Student: The target is bacterial 50S ribosomal protein L30: MLRIKLVKSPIGQNPKNRATTQALGLRKISQVIEKEDTPSVRGMVHAIHHMLQVWDGETLIHDGTKVRKKATRKGRKPSEKRGADK
The starting antibody Fv, numbered sequentially along its heavy chain (HC) and light chain (LC), is: VH: QVQLLESGAVLARPGTSVKISCKASGFNFTDSYFHWVKQRPGQGLEWIGGNDPRKGKIMYDPKFQGRVTITADTSTSTVFMELSSLRSEDTAVYYCARYVFWLLYYWGQGTLVTVSS VL: DIQMTQSPSSLSASVGDRVTITCKASQDIGLSLSWYQQKPEKAPKSLIYYADLLLDGVPSRFSGSGSGTDYTLTISSLQPEDFATYYCLQDFNPPFTFGGGTKVEIK

Structure prediction before any mutation:
């Protein structure tokens, strides 16, 4: 059983991530659920891992609050508005 | 803290059996999935078997021809691997590992098994 | 059975180099791939799970990527403690299978 905690609000997320959050049975911040390790659960956890903490008993294995999305172009900070950066 | 402590090195003759122990501490043993990994000297890692949570049972690599049995004793928090009909190619280090969150997260220190005639 | 082809089998590199290691699966493994580091006479150490999720405490110079059959471990700037052998493991379906390993040596 995977112990999964929601640590970011689904309200600010795109519709796919909100749907994935709901499909896991997570509705509000700090809610904890237990799920069997299945391919579908793995896919859902991976898709929204930035919103989750995953626990193995008392040990925090994954902490979504520390996950940074990979910036555009290999380690560059997001400066996606190139005209604005001039 | 989570620890996996394996039993000591074994010297064995071909055709005999060996039983390796892996004592676990620092976590709930009954909610745990344990796997065994073989490494021949100078060679890579090879999965032997373990309890796959998706299958609800212990799975084995058929390469071992049914010679491997993985068991557990919850009263002592210990996992065992027994390898029978030993051959020279079974000379290797054997690791126990705890399968957690889709990886082998915790590893024992390894048990050297030497099979010589 | 799922075959994992890891390349290169060895490489020589200097401190500060970018290192790239690949694993190719014989079928789609759905991101069910993890990466391990092993130093001589030591047990393997877990680095990355589910293709690209970095374990807590693993330096950020390590990263994973890939999907389907093709997966990559990258070390952005090699450090002295990174000279080791690296393995991938697929856990999509038993029997689980390791790649053949990549030994990273000092040039």
């Amino acid at each position: 059983m995977l112990r999964i905690k929601l640590v970011k609000s689904p309200i600010g997320q795109n519709p796919k991530n909100r749907a994935t959050t709901q499909a896991l049975g997570l509705r509000k911040i700090s809610q904890v659920i237990e799920k069997e390790d299945t391919p579908s659960v793995r896919g859902m956890v991976h898709a929204i891992h930035h919103m989750l903490q995953v626990w193995d008993g008392e040990t925090l294995i994954h902490d979504g609050t520390k996950v940074r999305k990979k910036a555009t172009r290999k380690g560059r900070k997001p400066s996606e508005k190139r005209g604005a950066d001039k | 803290q989570v620890q996996l402590l394996e039993s000591g090195a074994v010297l064995a003759r071909p055709g005999t059996s060996v039983k390796i122990s892996c004592k676990a501490s620092g976590f709930n043993f009954t909610d745990s999935y344990f796997h065994w990994v073989k490494q021949r000297p100078g060679q890579g890692l090879e999965w032997i078997g373990g309890n796959d949570p998706r299958k609800g049972k212990i799975m084995y690599d058929p390469k071992f021809q049914g010679r491997v049995t993985i068991t557990a004793d919850t009263s002592t928090s210990t996992v065992f691997m027994e390898l029978s009909s030993l051959r020279s190619e079974d000379t290797a280090v054997y690791y126990c590992a705890r399968y957690v969150f889709w990886l082998l997260y915790y590893w024992g220190q390894g048990t050297l098994v030497t099979v010589s005639s | 059975d799922i075959q994992m082809t890891q390349s290169p089998s060895s490489l020589s590199a200097s401190v500060g180099d970018r290192v790239t290691i690949t694993c190719k699966a014989s079928q789609d493994i759905g991101l069910s791939l993890s990466w391990y580091q092993q130093k001589p006479e030591k047990a393997p150490k877990s680095l990355i799970y589910y293709a690209d999720l970095l374990l807590d405490g693993v330096p950020s110079r390590f990263s994973g990527s890939g999907s389907g059959t093709d997966y990559t471990l990258t070390i952005s700037s090699l450090q002295p403690e990174d000279f080791a052998t690296y393995y991938c493991l697929q856990d999509f379906n038993p029997p689980f299978t390791f790649g053949g390993g990549t030994k990273v040596e000092i040039k």

Tutor: Every structure and every effect on binding described here comes from computation, not from measurement.

Student: What does LC S32→D do?

Tutor: Computed binding goes up. The starting design has no reliable placement on the target, whereas D32, in CDR-L1, forms a salt bridge with R42 on a target helix. That charge pair plausibly helps settle the antibody in place. This variant becomes the parent, the design that later replacements build on until another beats it.

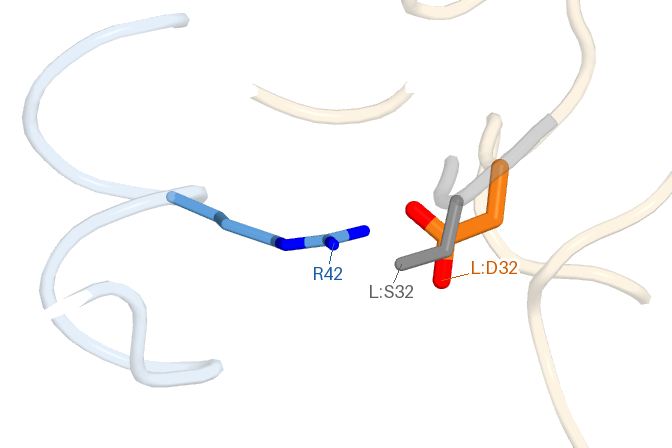
LC S32→D beside target R42, with the old side chain gray, the new one orange and the target blue. These views use one predicted model apiece and draw its polar contacts as dashes; the text counts only contacts that most of the models share.

Student: What about LC Y49→S, in the framework?

Tutor: Computed binding rises again, giving a new parent. Y49 packs against and hydrogen-bonds to target H62, while serine makes no lasting contact. But the pose shifts: HC F101 now lies against H62, and HC W102 reaches target L2 and hydrogen-bonds to target D37, although some contacts with target P39, V45 and T59 disappear. The smaller side chain may let CDR-H3 seat better.

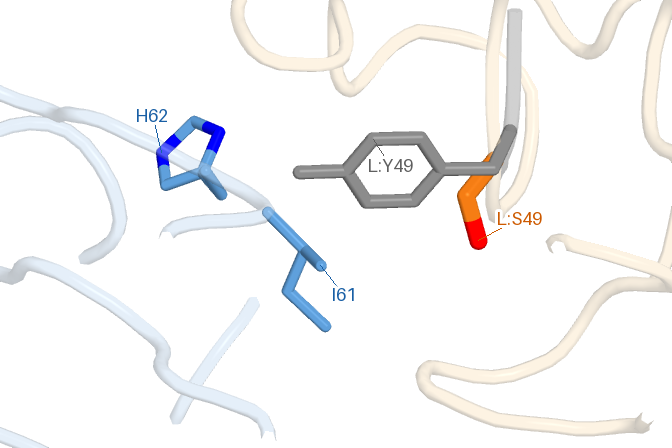
LC Y49→S with target I61 and H62.

Student: How does HC Y105→F/Y106→T fare?

Tutor: Computed binding goes down. In CDR-H3, F105 keeps the tyrosine's contact with target I61 and adds target T59. T106, however, loses both the packing and the hydrogen bond that Y106 makes with target D56. That loss is the likelier cause, though the replacements are not separated here.

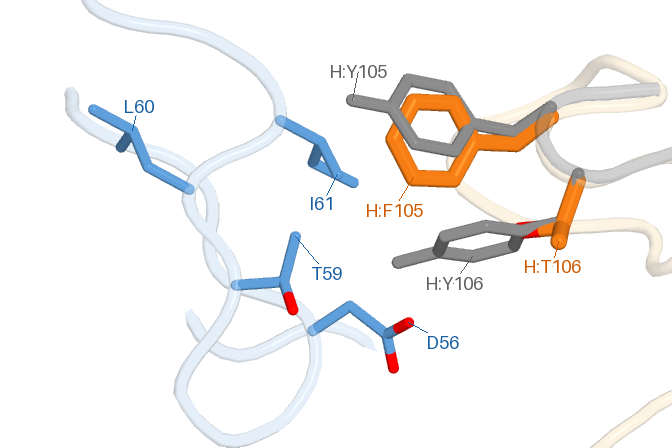
HC Y105→F/Y106→T with target D56, T59, L60 and I61.

Student: And HC W102→D, in the same loop?

Tutor: Computed binding falls sharply, and the complex can no longer be modelled with confidence. The tryptophan rests against target L2, R42 and V45 and hydrogen-bonds to target D37. Aspartate might seem a partner for R42, but it cannot cover that greasy surface, and it would bring a negative charge near D37.

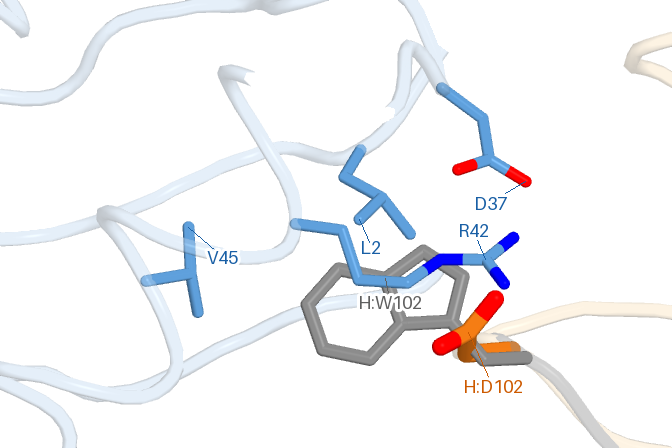
HC W102→D overlaid on the parent's pose, with target L2, D37, R42 and V45.

Student: What happens with LC D52→G/L53→E?

Tutor: There is a large drop in computed binding, with no dependable pose. Both residues belong to CDR-L2 and face the target helix: D52 hydrogen-bonds to its H46, and L53 packs against its H46 and H49. Glycine has no side chain to offer, and glutamate puts charge in place of a nonpolar contact. Either could be responsible.

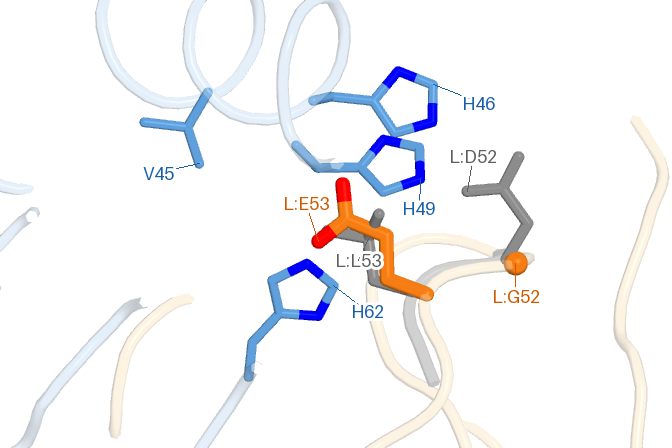
LC D52→G/L53→E overlaid on the parent's pose, with target V45, H46, H49 and H62.

Student: What comes of HC D31→N/F101→K?

Tutor: Computed binding goes far down, and the placement becomes uncertain. D31, in CDR-H1, has no persistent target contact, whereas F101 sits on target L2, V54, I61 and H62, a largely hydrophobic patch formed by strands. Suspicion therefore falls on the lysine, whose charge would be costly to bury there.

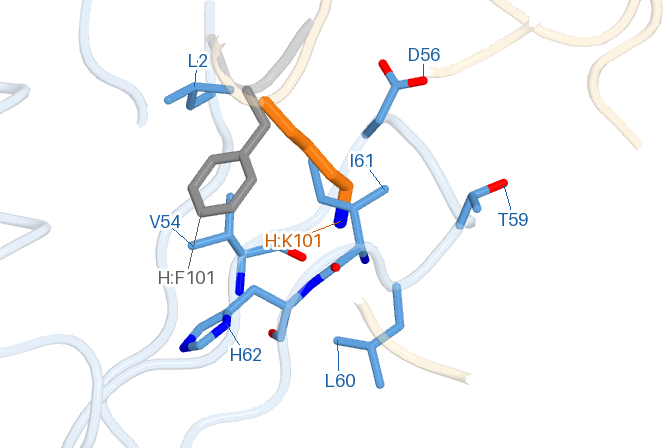
HC F101→K overlaid on the parent's pose, with target L2, V54, D56, T59, L60, I61 and H62.

Student: How about HC Y105→D?

Tutor: It lowers computed binding steeply and leaves no trustworthy pose. The tyrosine ring lies against target I61. Aspartate is short and prefers water, so it is presumably a poor neighbor for isoleucine, especially with the acidic target D56 nearby.

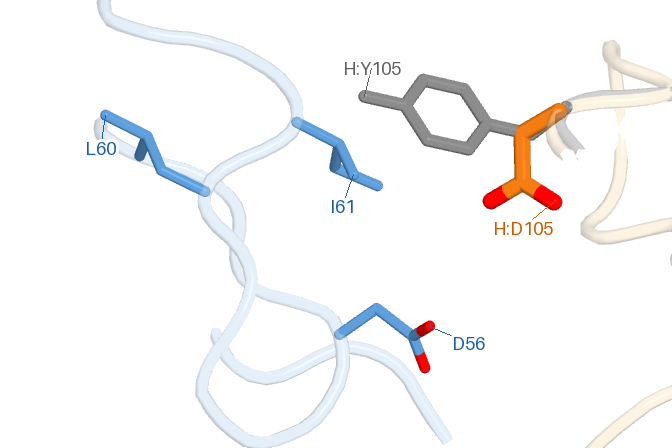
HC Y105→D overlaid on the parent's pose, with target D56, L60 and I61.

Student: And HC P53→S/F101→D?

Tutor: Computed binding drops heavily, and the antibody finds no clear placement. P53, in CDR-H2, packs against target D37, while F101 covers the hydrophobic strand patch. Both charges have now fared badly at HC 101, which suggests a need for a nonpolar side chain, though each comes with a second replacement.

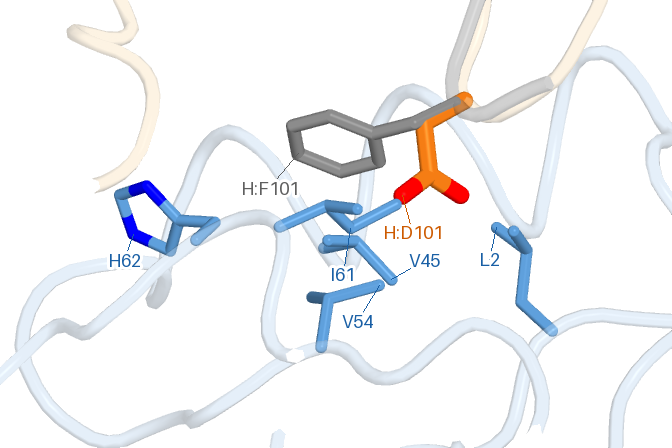
HC F101→D overlaid on the parent's pose, with target L2, V45, V54, I61 and H62.

Student: What does HC V100→N/LC Y50→E give?

Tutor: A steep fall in computed binding, with the pose left in doubt. In the parent, HC V100 packs against target D56, and LC Y50, in CDR-L2, against target R42 and H46. Glutamate could in principle pair with R42, but nothing shows that it does. With both sites altered, the blame cannot be assigned.

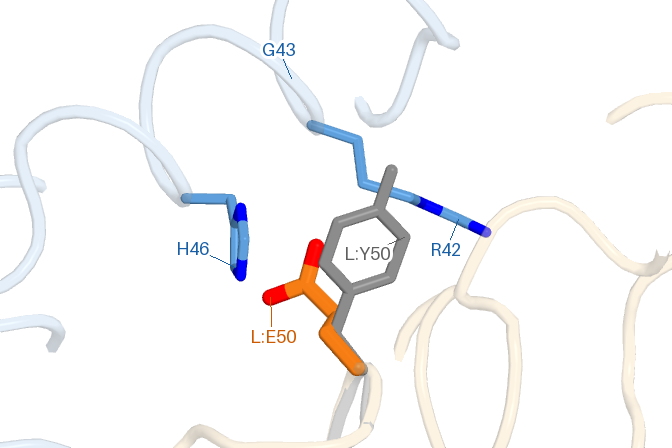
LC Y50→E overlaid on the parent's pose, with target R42, G43 and H46.

Student: What about HC Y106→K/LC D56→F?

Tutor: Computed binding is essentially unchanged, so the parent stays. HC K106 loses the tyrosine's contacts with target D56 and forms no lasting salt bridge. LC F56, in CDR-L2, keeps the packing on target L60 and I61 and the backbone hydrogen bond to I61. It gives up a salt bridge with target K66, but packs against target D63, where aspartate faces a like charge. Gains and losses may cancel.

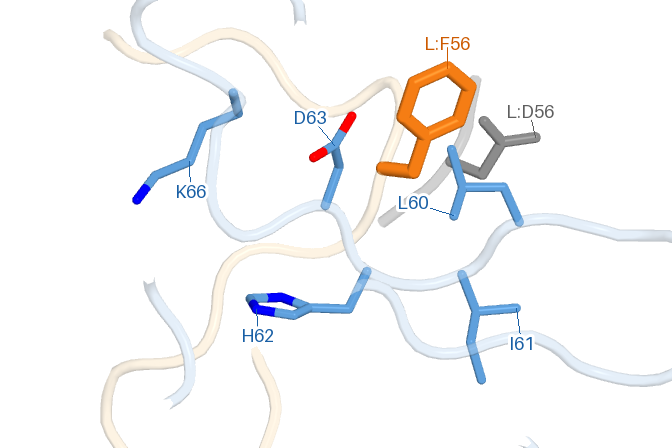
LC D56→F with target L60, I61, H62, D63 and K66.

Student: What does LC L53→E do alone?

Tutor: Computed binding goes down sharply, and no reliable pose remains. So this replacement is damaging even with LC D52 intact. The leucine's packing against target H46 and H49 appears to be something a charged side chain cannot supply.

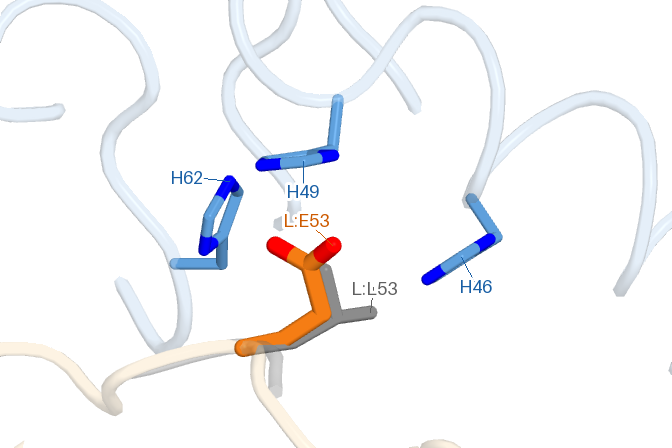
LC L53→E overlaid on the parent's pose, with target H46, H49 and H62.

Student: And LC D56→V?

Tutor: Computed binding goes up, and this variant becomes the parent. Valine retains the backbone hydrogen bond to target I61 and the packing on L60 and I61, and adds target H62. Removing the repulsion from target D63 probably helps, even at the cost of the salt bridge with target K66. Elsewhere, LC D91 gains a salt bridge with target R42, while HC W102 loses its hydrogen bond to target D37.

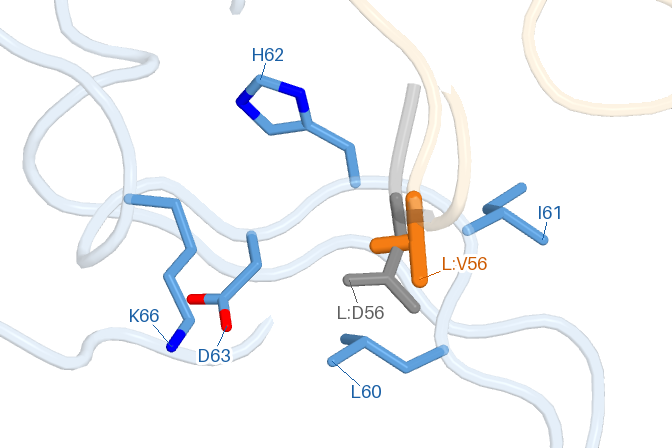
LC D56→V with target L60, I61, H62, D63 and K66.

Student: How does LC Y50→K/D91→Y turn out?

Tutor: It brings a large decline in computed binding. K50 still contacts target H46 but no longer R42, and Y91, in CDR-L3, only grazes R42 where aspartate forms a salt bridge. Together they remove a negative charge and add a positive one near an arginine, which likely explains the result. HC W102 regains its bond to target D37, without making up the loss.

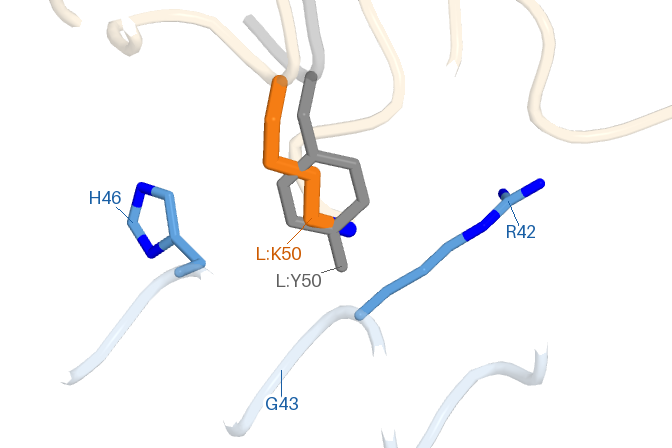
LC Y50→K with target R42, G43 and H46.

Student: What about LC V56→E?

Tutor: Computed binding goes down. Glutamate behaves much like the original aspartate: it pairs with target K66, sits close to the negative target D63 and misses target H62. The HC W102 bond to target D37 also returns. Compact nonpolar packing seems worth more here than the salt bridge.

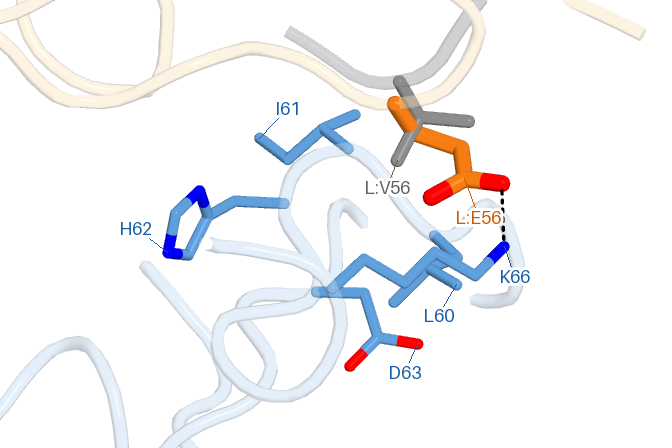
LC V56→E with target L60, I61, H62, D63 and K66.

Student: And HC W102→D on the current parent?

Tutor: Computed binding again plunges, with no credible pose. In this parent the tryptophan packs against target L2, R42 and V45 without the hydrogen bond to D37, so its broad nonpolar surface is probably what matters most.

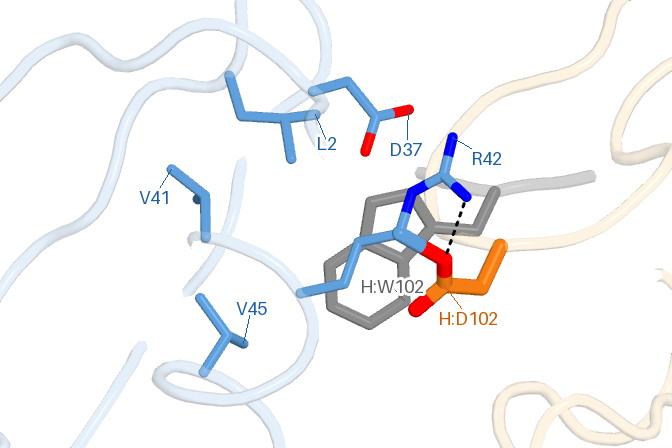
HC W102→D with target L2, D37, V41, R42 and V45.

Student: What does LC L55→Y do?

Tutor: It lowers computed binding. In CDR-L2, the leucine only brushes target I61, while tyrosine packs against it. HC F101 also gains target V45, and HC W102 bonds to target D37. But HC Y106 stops packing on target D56, and LC L54 loses a backbone hydrogen bond to target H62. The larger ring may disturb its neighbors.

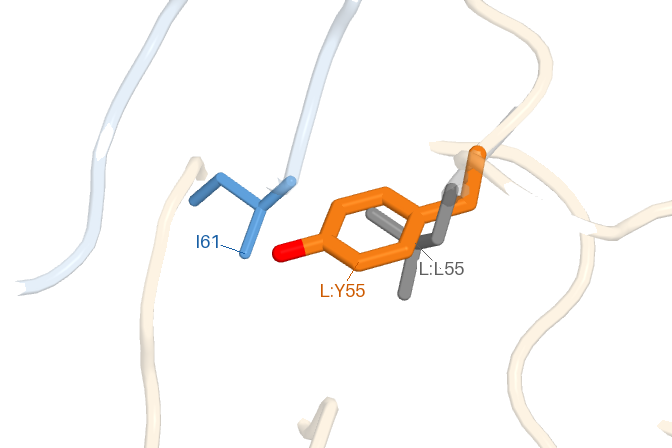
LC L55→Y with target I61.

Student: How about HC Y105→G?

Tutor: Computed binding goes down, though less than with aspartate on the earlier parent. Glycine loses the contact with target I61, and neighboring HC Y106 no longer packs on target D56. The ring may thus both cover I61 and support the loop, and leaving a gap seems less costly than introducing a negative charge.

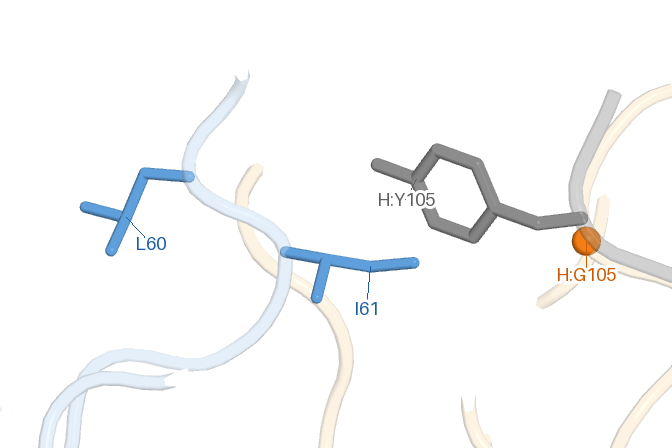
HC Y105→G with target L60 and I61.

Student: And HC P53→R/LC Y50→N?

Tutor: Computed binding goes up, and both replacements are kept. Proline hardly reaches target D37 in this parent, whereas HC R53 packs against it and forms a salt bridge. LC N50 gives up target H46 but packs against and hydrogen-bonds to target R42, while HC Y99 loses its own bond to R42. HC F101 and W102 also gain hydrogen bonds to D37. Both replacements look chemically apt, but neither can be credited alone.

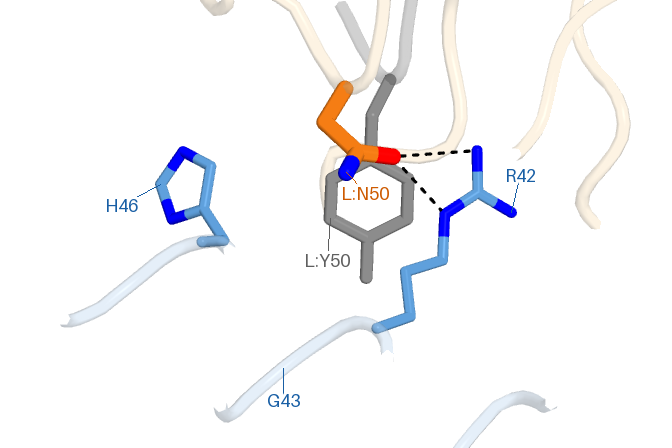
LC Y50→N with target R42, G43 and H46.

Student: Which design is best overall?

Tutor: That last variant, carrying HC P53→R and LC S32→D/Y49→S/Y50→N/D56→V. Its computed binding is far above that of the starting design, and its interface is predicted with confidence. Its sequence is: VH: QVQLLESGAVLARPGTSVKISCKASGFNFTDSYFHWVKQRPGQGLEWIGGNDRRKGKIMYDPKFQGRVTITADTSTSTVFMELSSLRSEDTAVYYCARYVFWLLYYWGQGTLVTVSS VL: DIQMTQSPSSLSASVGDRVTITCKASQDIGLDLSWYQQKPEKAPKSLISNADLLLVGVPSRFSGSGSGTDYTLTISSLQPEDFATYYCLQDFNPPFTFGGGTKVEIK

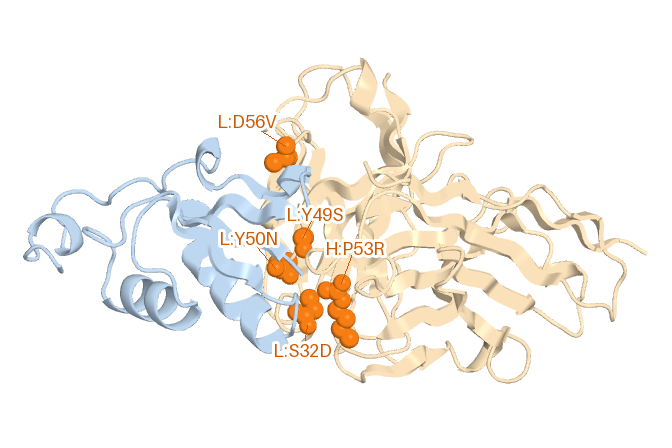
The whole final complex, with the target pale blue, the antibody pale orange and the side chains that differ from the start as orange spheres.

Student: So what does this target want from a binder?

Tutor: The predictions favor an aromatic core in CDR-H3: HC F101 on target V54, I61 and H62, HC W102 on target L2, V41, R42 and V45, and HC Y105 on target I61. Around it they favor matching charges and hydrogen bonds. Target R42 takes the acidic LC D32 and D91 and the polar LC N50, target D37 takes HC R53, and target D56 takes HC R98 and Y106. Aliphatic side chains suit LC 53, against target H46 and H49, and LC 56, whose backbone pairs with target I61.

The predictions disfavor charge in that aromatic core or at LC 53, an acid beside target D63, a shift toward positive charge around target R42, and tyrosine at LC 49 or 55, where a direct contact seems to come at the expense of the overall fit.